The target was BppU N-terminal domain-containing protein.

Target sequence: MATVYNFSATQGSQLSVRLNVKDASGDAIDLSGYGARGVVKYRYSSDNYLVDLDPTIVSGTTGSAYQSGLIDVYLSGSTTAGMPIGDFVYDIEKYPSGASNIEGAVDKILAGSFLVYPQVTT

Starting minibinder sequence: DSEEEMEILIERFLKATDAEVTKKYIDPDGDIVVEFKSKDENGNDIDTRLYVDKKGNKIIYISFRQ

Predicted starting complex, target first:
């Protein structure tokens, strides 16, 4: 069951997110051997996505790089400027990167609403 | 004009997250920093630190348990 978190973005402004994902004991989860994926959609039932969140698992420069539990999402100002105003839905998932059949192996990490507000500054 | 615009952006963000603010300050670079705690609808604890600059650019750090 994914944690529910609601984001907002202003058209034309950057959105930079770092997730620090922990296990039930409070230790950073081990993301070795995983990829992350996520999109924003108009509705849960939509066939097409509005924006690819393209989450990135953060790797360190030494040792246990994928054991930090960190996932980054970045939307540039040009990306947010191109988004319609509205109340959308999103999720972020991890999946085993080496699996040939990943259906059923995907874990939802975070899900919720994604609100887009208009830009008022010219 | 910039403080009012930043307050509006923060209010929009907090409304989207349904969060309880635990700390709010302006850092040396002039960014608004907000720390808050929330629970999702399943009772999961979430800790957030939000940075917002004068242009509305956001940096969000989110900690939670699976």
């Amino acid at each position: 069951m994914a944690t529910v978190y609601n984001f907002s973005a202003t058209q034309g402004s950057q959105l930079s997110v770092r997730l620090n994902v922990k296990d039930a004991s409070g230790d950073a989860i081990d993301l070795s051997g995983y990829g992350a994926r996520g999109v924003v959609k108009y509705r849960y039932s939509s066939d097409n996505y509005l924006v690819d969140l393209d989450p990135t698992i953060v790797s360190g420069t030494t040792g246990s790089a994928y054991q930090s539990g960190l996932i980054d999402v970045y939307l540039s100002g040009s990306t947010t400027a191109g988004m319609p105003i509205g109340d959308f839905v999103y999720d972020i998932e991890k999946y085993p990167s080496g699996a040939s059949n990943i259906e059923g192996a995907v874990d939802k990490i975070l899900a919720g609403s994604f609100l887009v507000y208009p830009q008022v500054t010219t | 004009d910039s403080e009012e615009e930043m307050e509006i952006l923060i209010e929009r963000f907090l409304k989207a997250t349904d969060a309880e603010v635990t700390k709010k300050y302006i850092d040396p670079d002039g960014d608004i920093v907000v720390e808050f705690k929330s629970k999702d609808e399943n009772g999961n604890d979430i800790d957030t630190r939000l940075y917002v600059d004068k242009k509305g650019n956001k940096i969000i750090y989110i900690s939670f348990r699976q």

All structures and effects described here were predicted, and none rests on a binding measurement.

## Trial 1: I60V

I60, in the binder's fourth strand, lay against target F7 and L15 and paired its backbone with S16 and R18. Carrying I60V, the predicted complex appeared more stable than the starting one, and the variant became the current lead. Valine kept the pairing but gave up the side-chain contacts. Binder F13 reached target F7, while binder K58 lost its hydrogen bonds to S8. These changes did not clearly explain the gain.

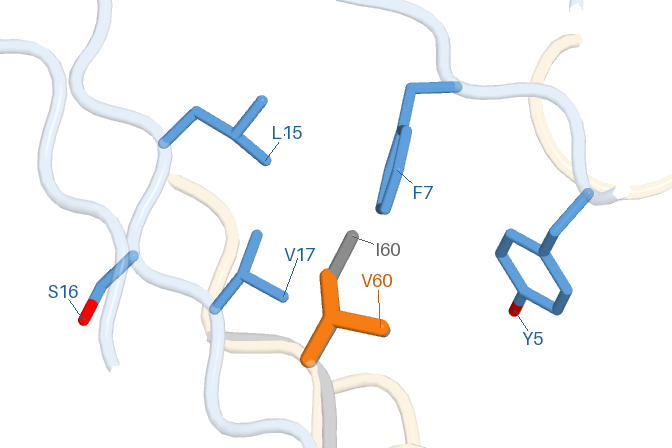
I60V beside target F7, L15 and S16, with the old side chain gray, the new one orange and target residues blue. The close-ups each come from a single predicted structure, whose polar contacts are dashed; the text counts only contacts that most of the models share.

## Trial 2: N57D/K58A

In the same strand, N57 hydrogen-bonded to the backbone of target Q14, while K58 touched L15 and paired with Q14 and S16. Predicted affinity went up with N57D/K58A, and both mutations were carried forward. The hydrogen bonds persisted, although alanine no longer reached L15. In the binder's first helix, I8 met target V120 and R12 bonded to T10 and the P118 backbone, while F13 left Y5 and F7. The helix may have settled more favorably, but neither mutation could be credited alone.

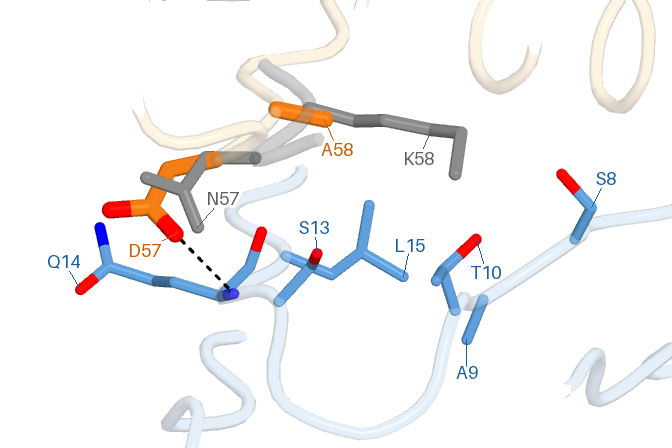
N57D/K58A near target S13, Q14 and L15.

## Trial 3: D57N/S63L

Binder D57 bonded to the target Q14 backbone, and S63, farther along the strand, to K22. The computed result for D57N/S63L pointed to a large loss in affinity. N57 only grazed Q14, leucine rested against K22 without a hydrogen bond, and binder R12 lost its bonds to T10 and P118. A greasy side chain may have suited the polar surroundings of K22 poorly.

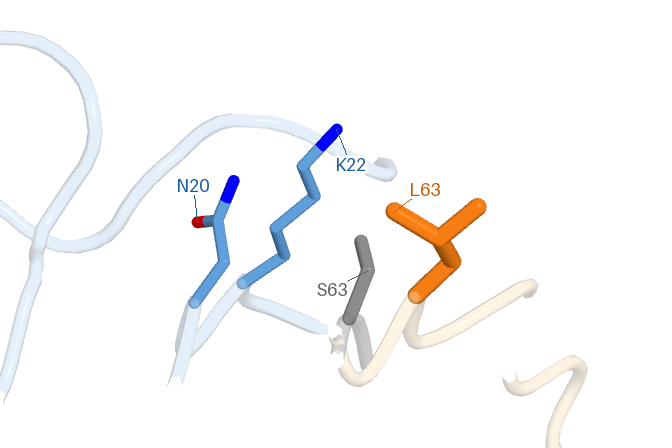
S63L beside target N20 and K22.

## Trial 4: E5V/Q66N

Helical E5 touched target V120, and the binder's terminal Q66 engaged T3, V21, K22 and the I109 backbone. Predicted affinity was lower for E5V/Q66N than for the current lead. Valine still met V120, while the shorter asparagine exchanged the T3 hydrogen bond for one to the M1 backbone. Glutamine's reach may have mattered, though the helix mutation could equally have been responsible.

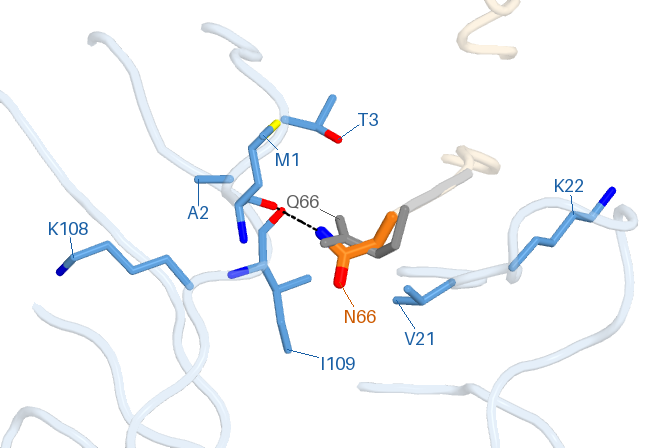
Q66N near target M1, T3, V21 and I109.

## Trial 5: R12I

Binder R12 lay along target Y117 and hydrogen-bonded to T10 and the P118 backbone. With R12I in place, modelled binding was weaker than for the current lead. Isoleucine contacted L115 and Y117 but made no hydrogen bonds, and neighboring binder residues lost their hold on V120, T10 and L15. A branched, wholly nonpolar residue seemed a poor match for this partly polar site.

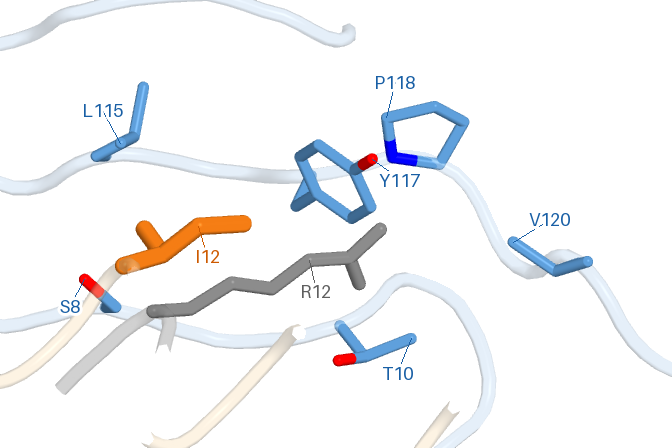
R12I among target T10, L115, Y117 and P118.

## Trial 6: T17S/R65I

T17, in the binder helix, touched target Y5, while R65 bonded to the A24 backbone and, through its own backbone, to T3. T17S/R65I was predicted to be neutral for binding and was not retained. Serine made only slight contact with Y5 and N6, isoleucine kept just the T3 bond, and binder Q66 lost its bond to T3. The lost interactions apparently contributed little.

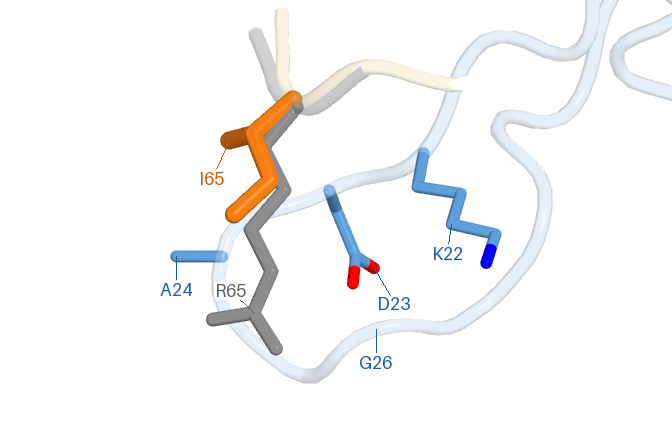
R65I near target K22, A24 and G26.

## Trial 7: V60L

Binder V60 engaged the target only through backbone pairing with S16 and R18. Carrying V60L, the modelled complex appeared as stable as that of the current lead, so valine stayed. Leucine preserved the pairing and reached target L15 and V17. There was evidently room for a larger residue, so size alone was unlikely to explain valine's advantage over isoleucine.

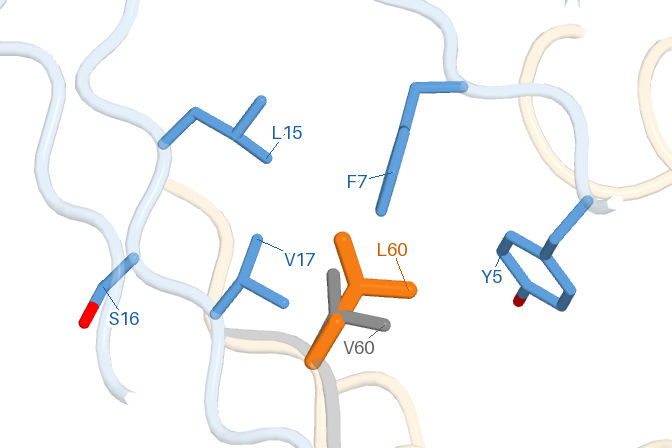
V60L beside target L15, S16 and V17.

## Trial 8: T17N/F64H

Binder T17 rested on target Y5, and F64, in the fourth strand, nestled among T3, L19, V21, I109 and L110. Predicted affinity went down with T17N/F64H. Asparagine retained Y5 and bonded to the N6 backbone. Histidine kept the strand pairing and bonded to T3, but lost the aliphatic residues. Vacating this hydrophobic patch was the likeliest cost, although F64H was not tested alone.

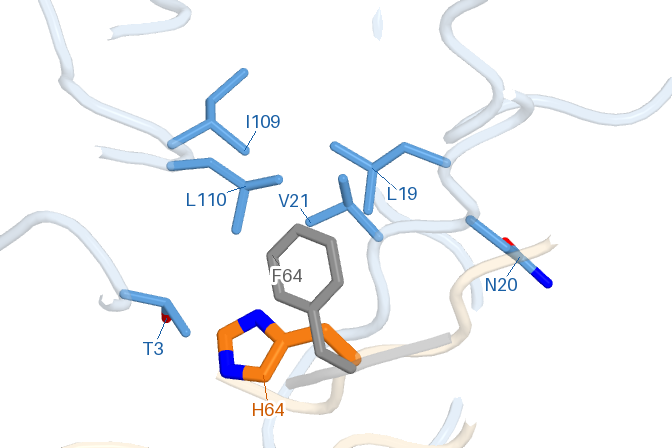
F64H near target T3, L19, V21, I109 and L110.

## Trial 9: L9I/E41Q

Helical L9 touched target T10, whereas E41, in a binder loop, only brushed A2, T3 and V4. The prediction for L9I/E41Q indicated a gain in affinity, making it the current lead. Isoleucine contacted V120 instead, and glutamine lay against V4 and hydrogen-bonded to the A2 and V4 backbone. Unlike a carboxylate, an amide can donate as well as accept hydrogen bonds, which plausibly suited this stretch, though either mutation could have supplied the gain.

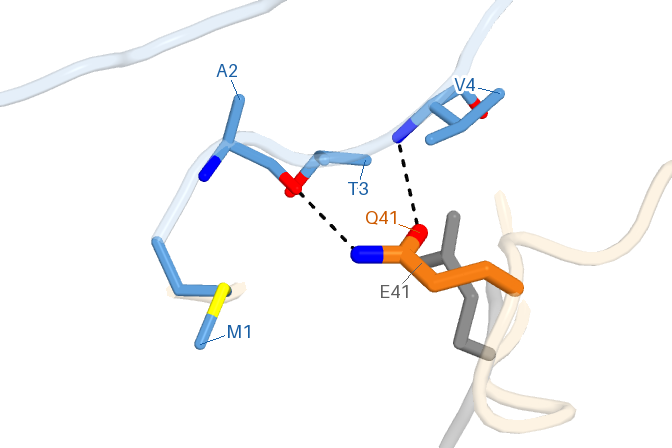
L9I/E41Q's loop mutation, E41Q, beside target A2, T3 and V4.

## Trial 10: I46V/A58G

I46, in the binder's third strand, contacted target T3 and Y5, and A58 paired with Q14 and S16. Computed affinity was far lower for I46V/A58G than for the current lead. Valine no longer reached Y5, glycine lost the pairing, and the binder helix lost contacts with Y117 and V120. Glycine's flexibility may have frayed the strand, with the shorter valine perhaps adding to the cost.

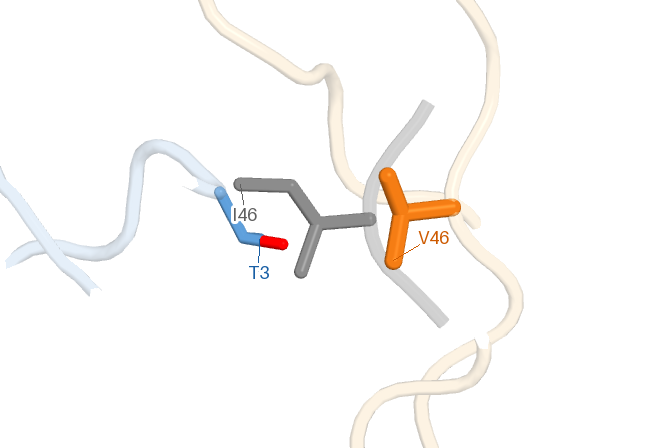
I46V near target T3, with the old binder superimposed on the new pose.

## Trial 11: V60A/R65N

Binder V60 paired with target S16 and R18, while R65 touched G26 and bonded to the A24 backbone. With V60A/R65N in place, predicted binding was much weaker. Alanine lost the pairing, asparagine found no lasting partner, and binder S63 and Q66 lost bonds to K22 and T3. Since position 65 had earlier tolerated isoleucine, suspicion fell mainly on alanine, which favors a strand less than valine does.

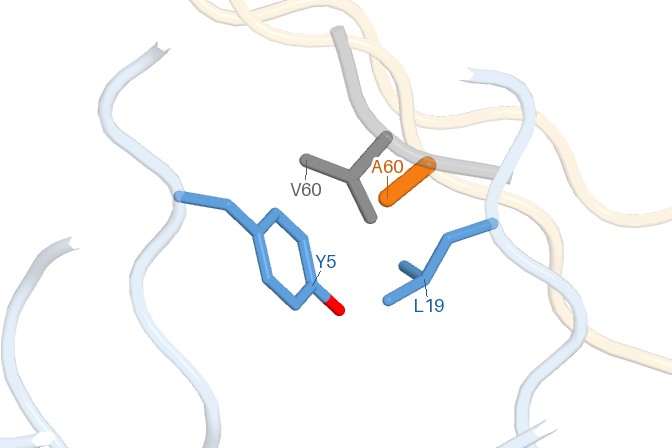
V60A near target Y5 and L19, with the old binder superimposed on the new pose.

## Trial 12: A58G/I59L

Binder A58 paired with target Q14 and S16, and I59 lay against S16. A58G/I59L was predicted to be strongly destabilizing for binding. Leucine kept the S16 contact, but glycine again lost the pairing, and binder T48 lost its bond to Y5. The recurrence with a different accompanying mutation implicated glycine, without isolating it.

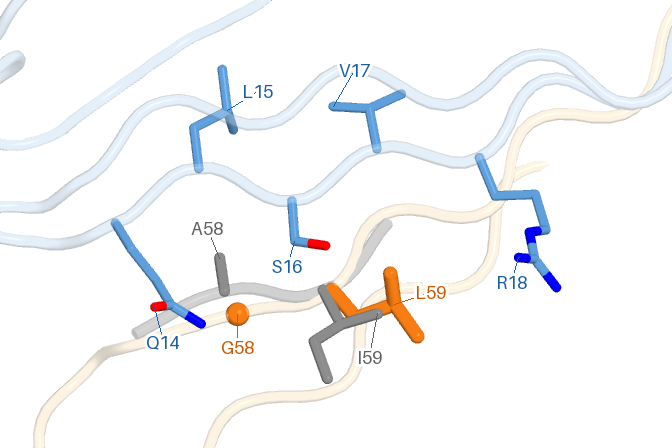
A58G/I59L along target Q14, L15 and S16.

## Trial 13: R12H/Y61M

Binder R12 engaged target T10, Y117 and P118, while Y61, in the fourth strand, rested on R18. Carrying R12H/Y61M, the predicted complex appeared as stable as that of the current lead, which was kept. Histidine retained only Y117, methionine scarcely reached R18, and binder S63 lost its bond to K22. Arginine's hydrogen bonds thus seemed dispensable here, perhaps because histidine still offered Y117 a flat, polar partner.

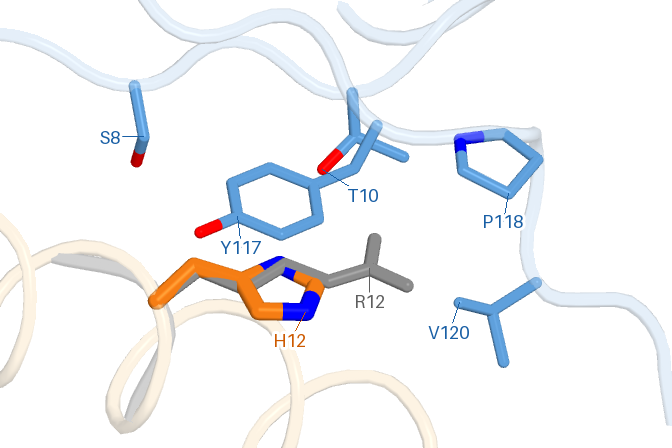
R12H near target T10, Y117 and P118.

## Trial 14: S63E

Binder S63 hydrogen-bonded to target K22. Predicted affinity stayed level with S63E, and serine was kept. Glutamate bonded to N20 instead and lay against both N20 and K22. One polar interaction apparently replaced another, with no evident benefit from placing a negative charge near the lysine.

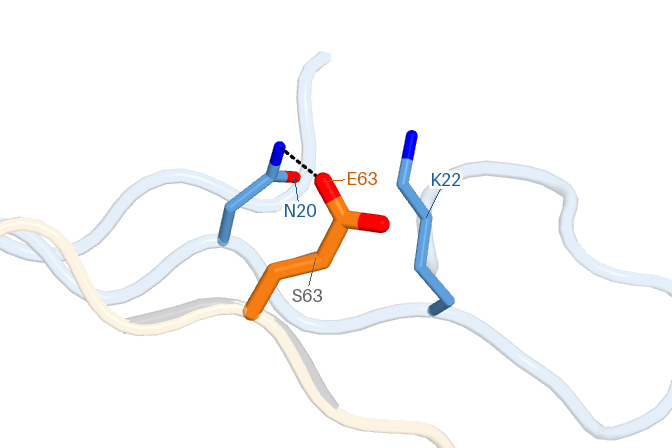
S63E beside target N20 and K22.

## Trial 15: D57N/S63D

Binder D57 bonded to the target Q14 backbone, and S63 to K22. The calculation for D57N/S63D suggested no real difference in affinity, and neither mutation was adopted. Asparagine preserved the Q14 interactions, while aspartate bonded to N20. Because D57N was tolerated here, leucine at position 63 became the likelier cause of the large predicted loss in trial 3.

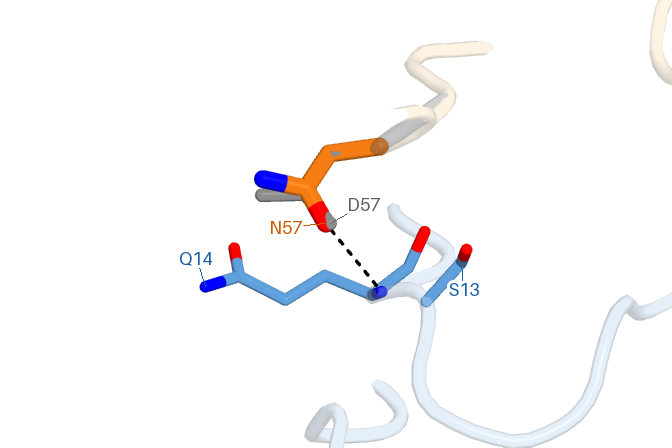
D57N beside target S13 and Q14.

## Trial 16: A16V/I59V

Helical A16 touched target N6 and bonded to it through the backbone, while binder I59 contacted S16. Predicted affinity for A16V/I59V was similar to that of the current lead, which remained in place. Binder V16 additionally reached F7, S8, L115 and Y117, and V59 kept the S16 contact. The wider contact brought no net benefit, possibly because valine is less suited to a helix than alanine.

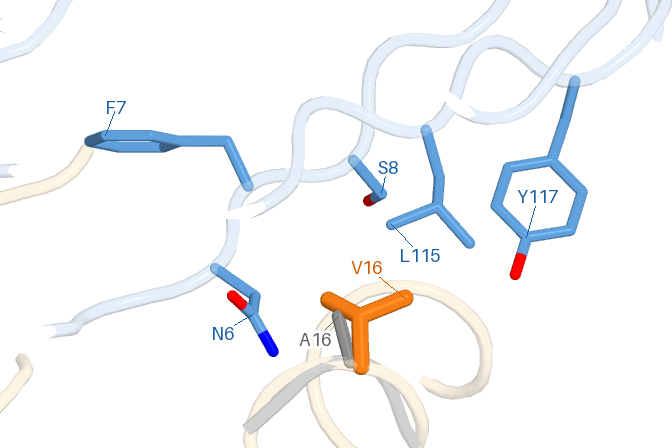
A16V among target N6, F7, S8, L115 and Y117.

## Trial 17: E5F/R12Y

In the binder helix, E5 touched target V120 and T121, and R12 engaged T10, Y117 and P118. With E5F/R12Y in place, binding was expected to be weaker than for the current lead. Phenylalanine kept glutamate's contacts, while tyrosine retained only Y117. Histidine had shed the same hydrogen bonds without penalty, so tyrosine's bulk or the loss of glutamate may have mattered more.

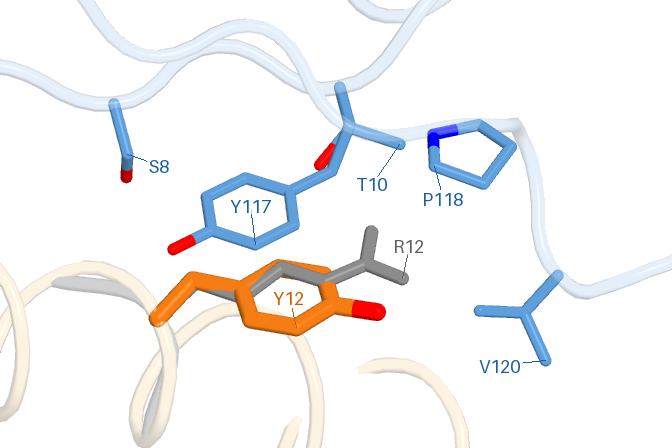
R12Y near target T10, Y117 and P118.

## What the predictions favored

The best design came from trial 9, carried L9I/E41Q/N57D/K58A/I60V, and was predicted to bind far better than the starting design.

Final sequence: DSEEEMEIIIERFLKATDAEVTKKYIDPDGDIVVEFKSKDQNGNDIDTRLYVDKKGDAIVYISFRQ

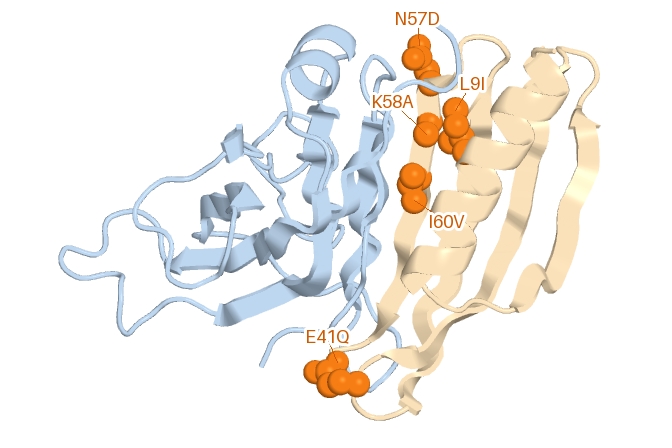
The final complex, with the target pale blue, the binder pale orange and the side chains that differ from the start as orange spheres.

Above all, the predictions favored an intact binder strand pairing through positions 58, 60, 62, 64 and 66 with target Q14 to K22. Alanine served at 58, and valine or leucine at 60. Hydrophobic side chains filled out the interface: binder I62 against target Y5, F7 and L19, F64 against V21, I109 and L110, and I46 against T3 and Y5. Polar residues suited the margins, with aspartate or asparagine at 57, serine or an acid at 63, and glutamine at 41 and 66. The helix fared best with E5 and I9 near target V120, and arginine or histidine at 12 against Y117.

The predictions disfavored isoleucine at 12 and, relative to valine, at 60. On evidence from paired mutations only, they also argued against glycine at 58, alanine at 60, leucine at 63, histidine at 64, tyrosine at 12 and hydrophobic residues at 5. Preserving the strand pairing and the hydrophobic patch appeared to matter more than adding contacts.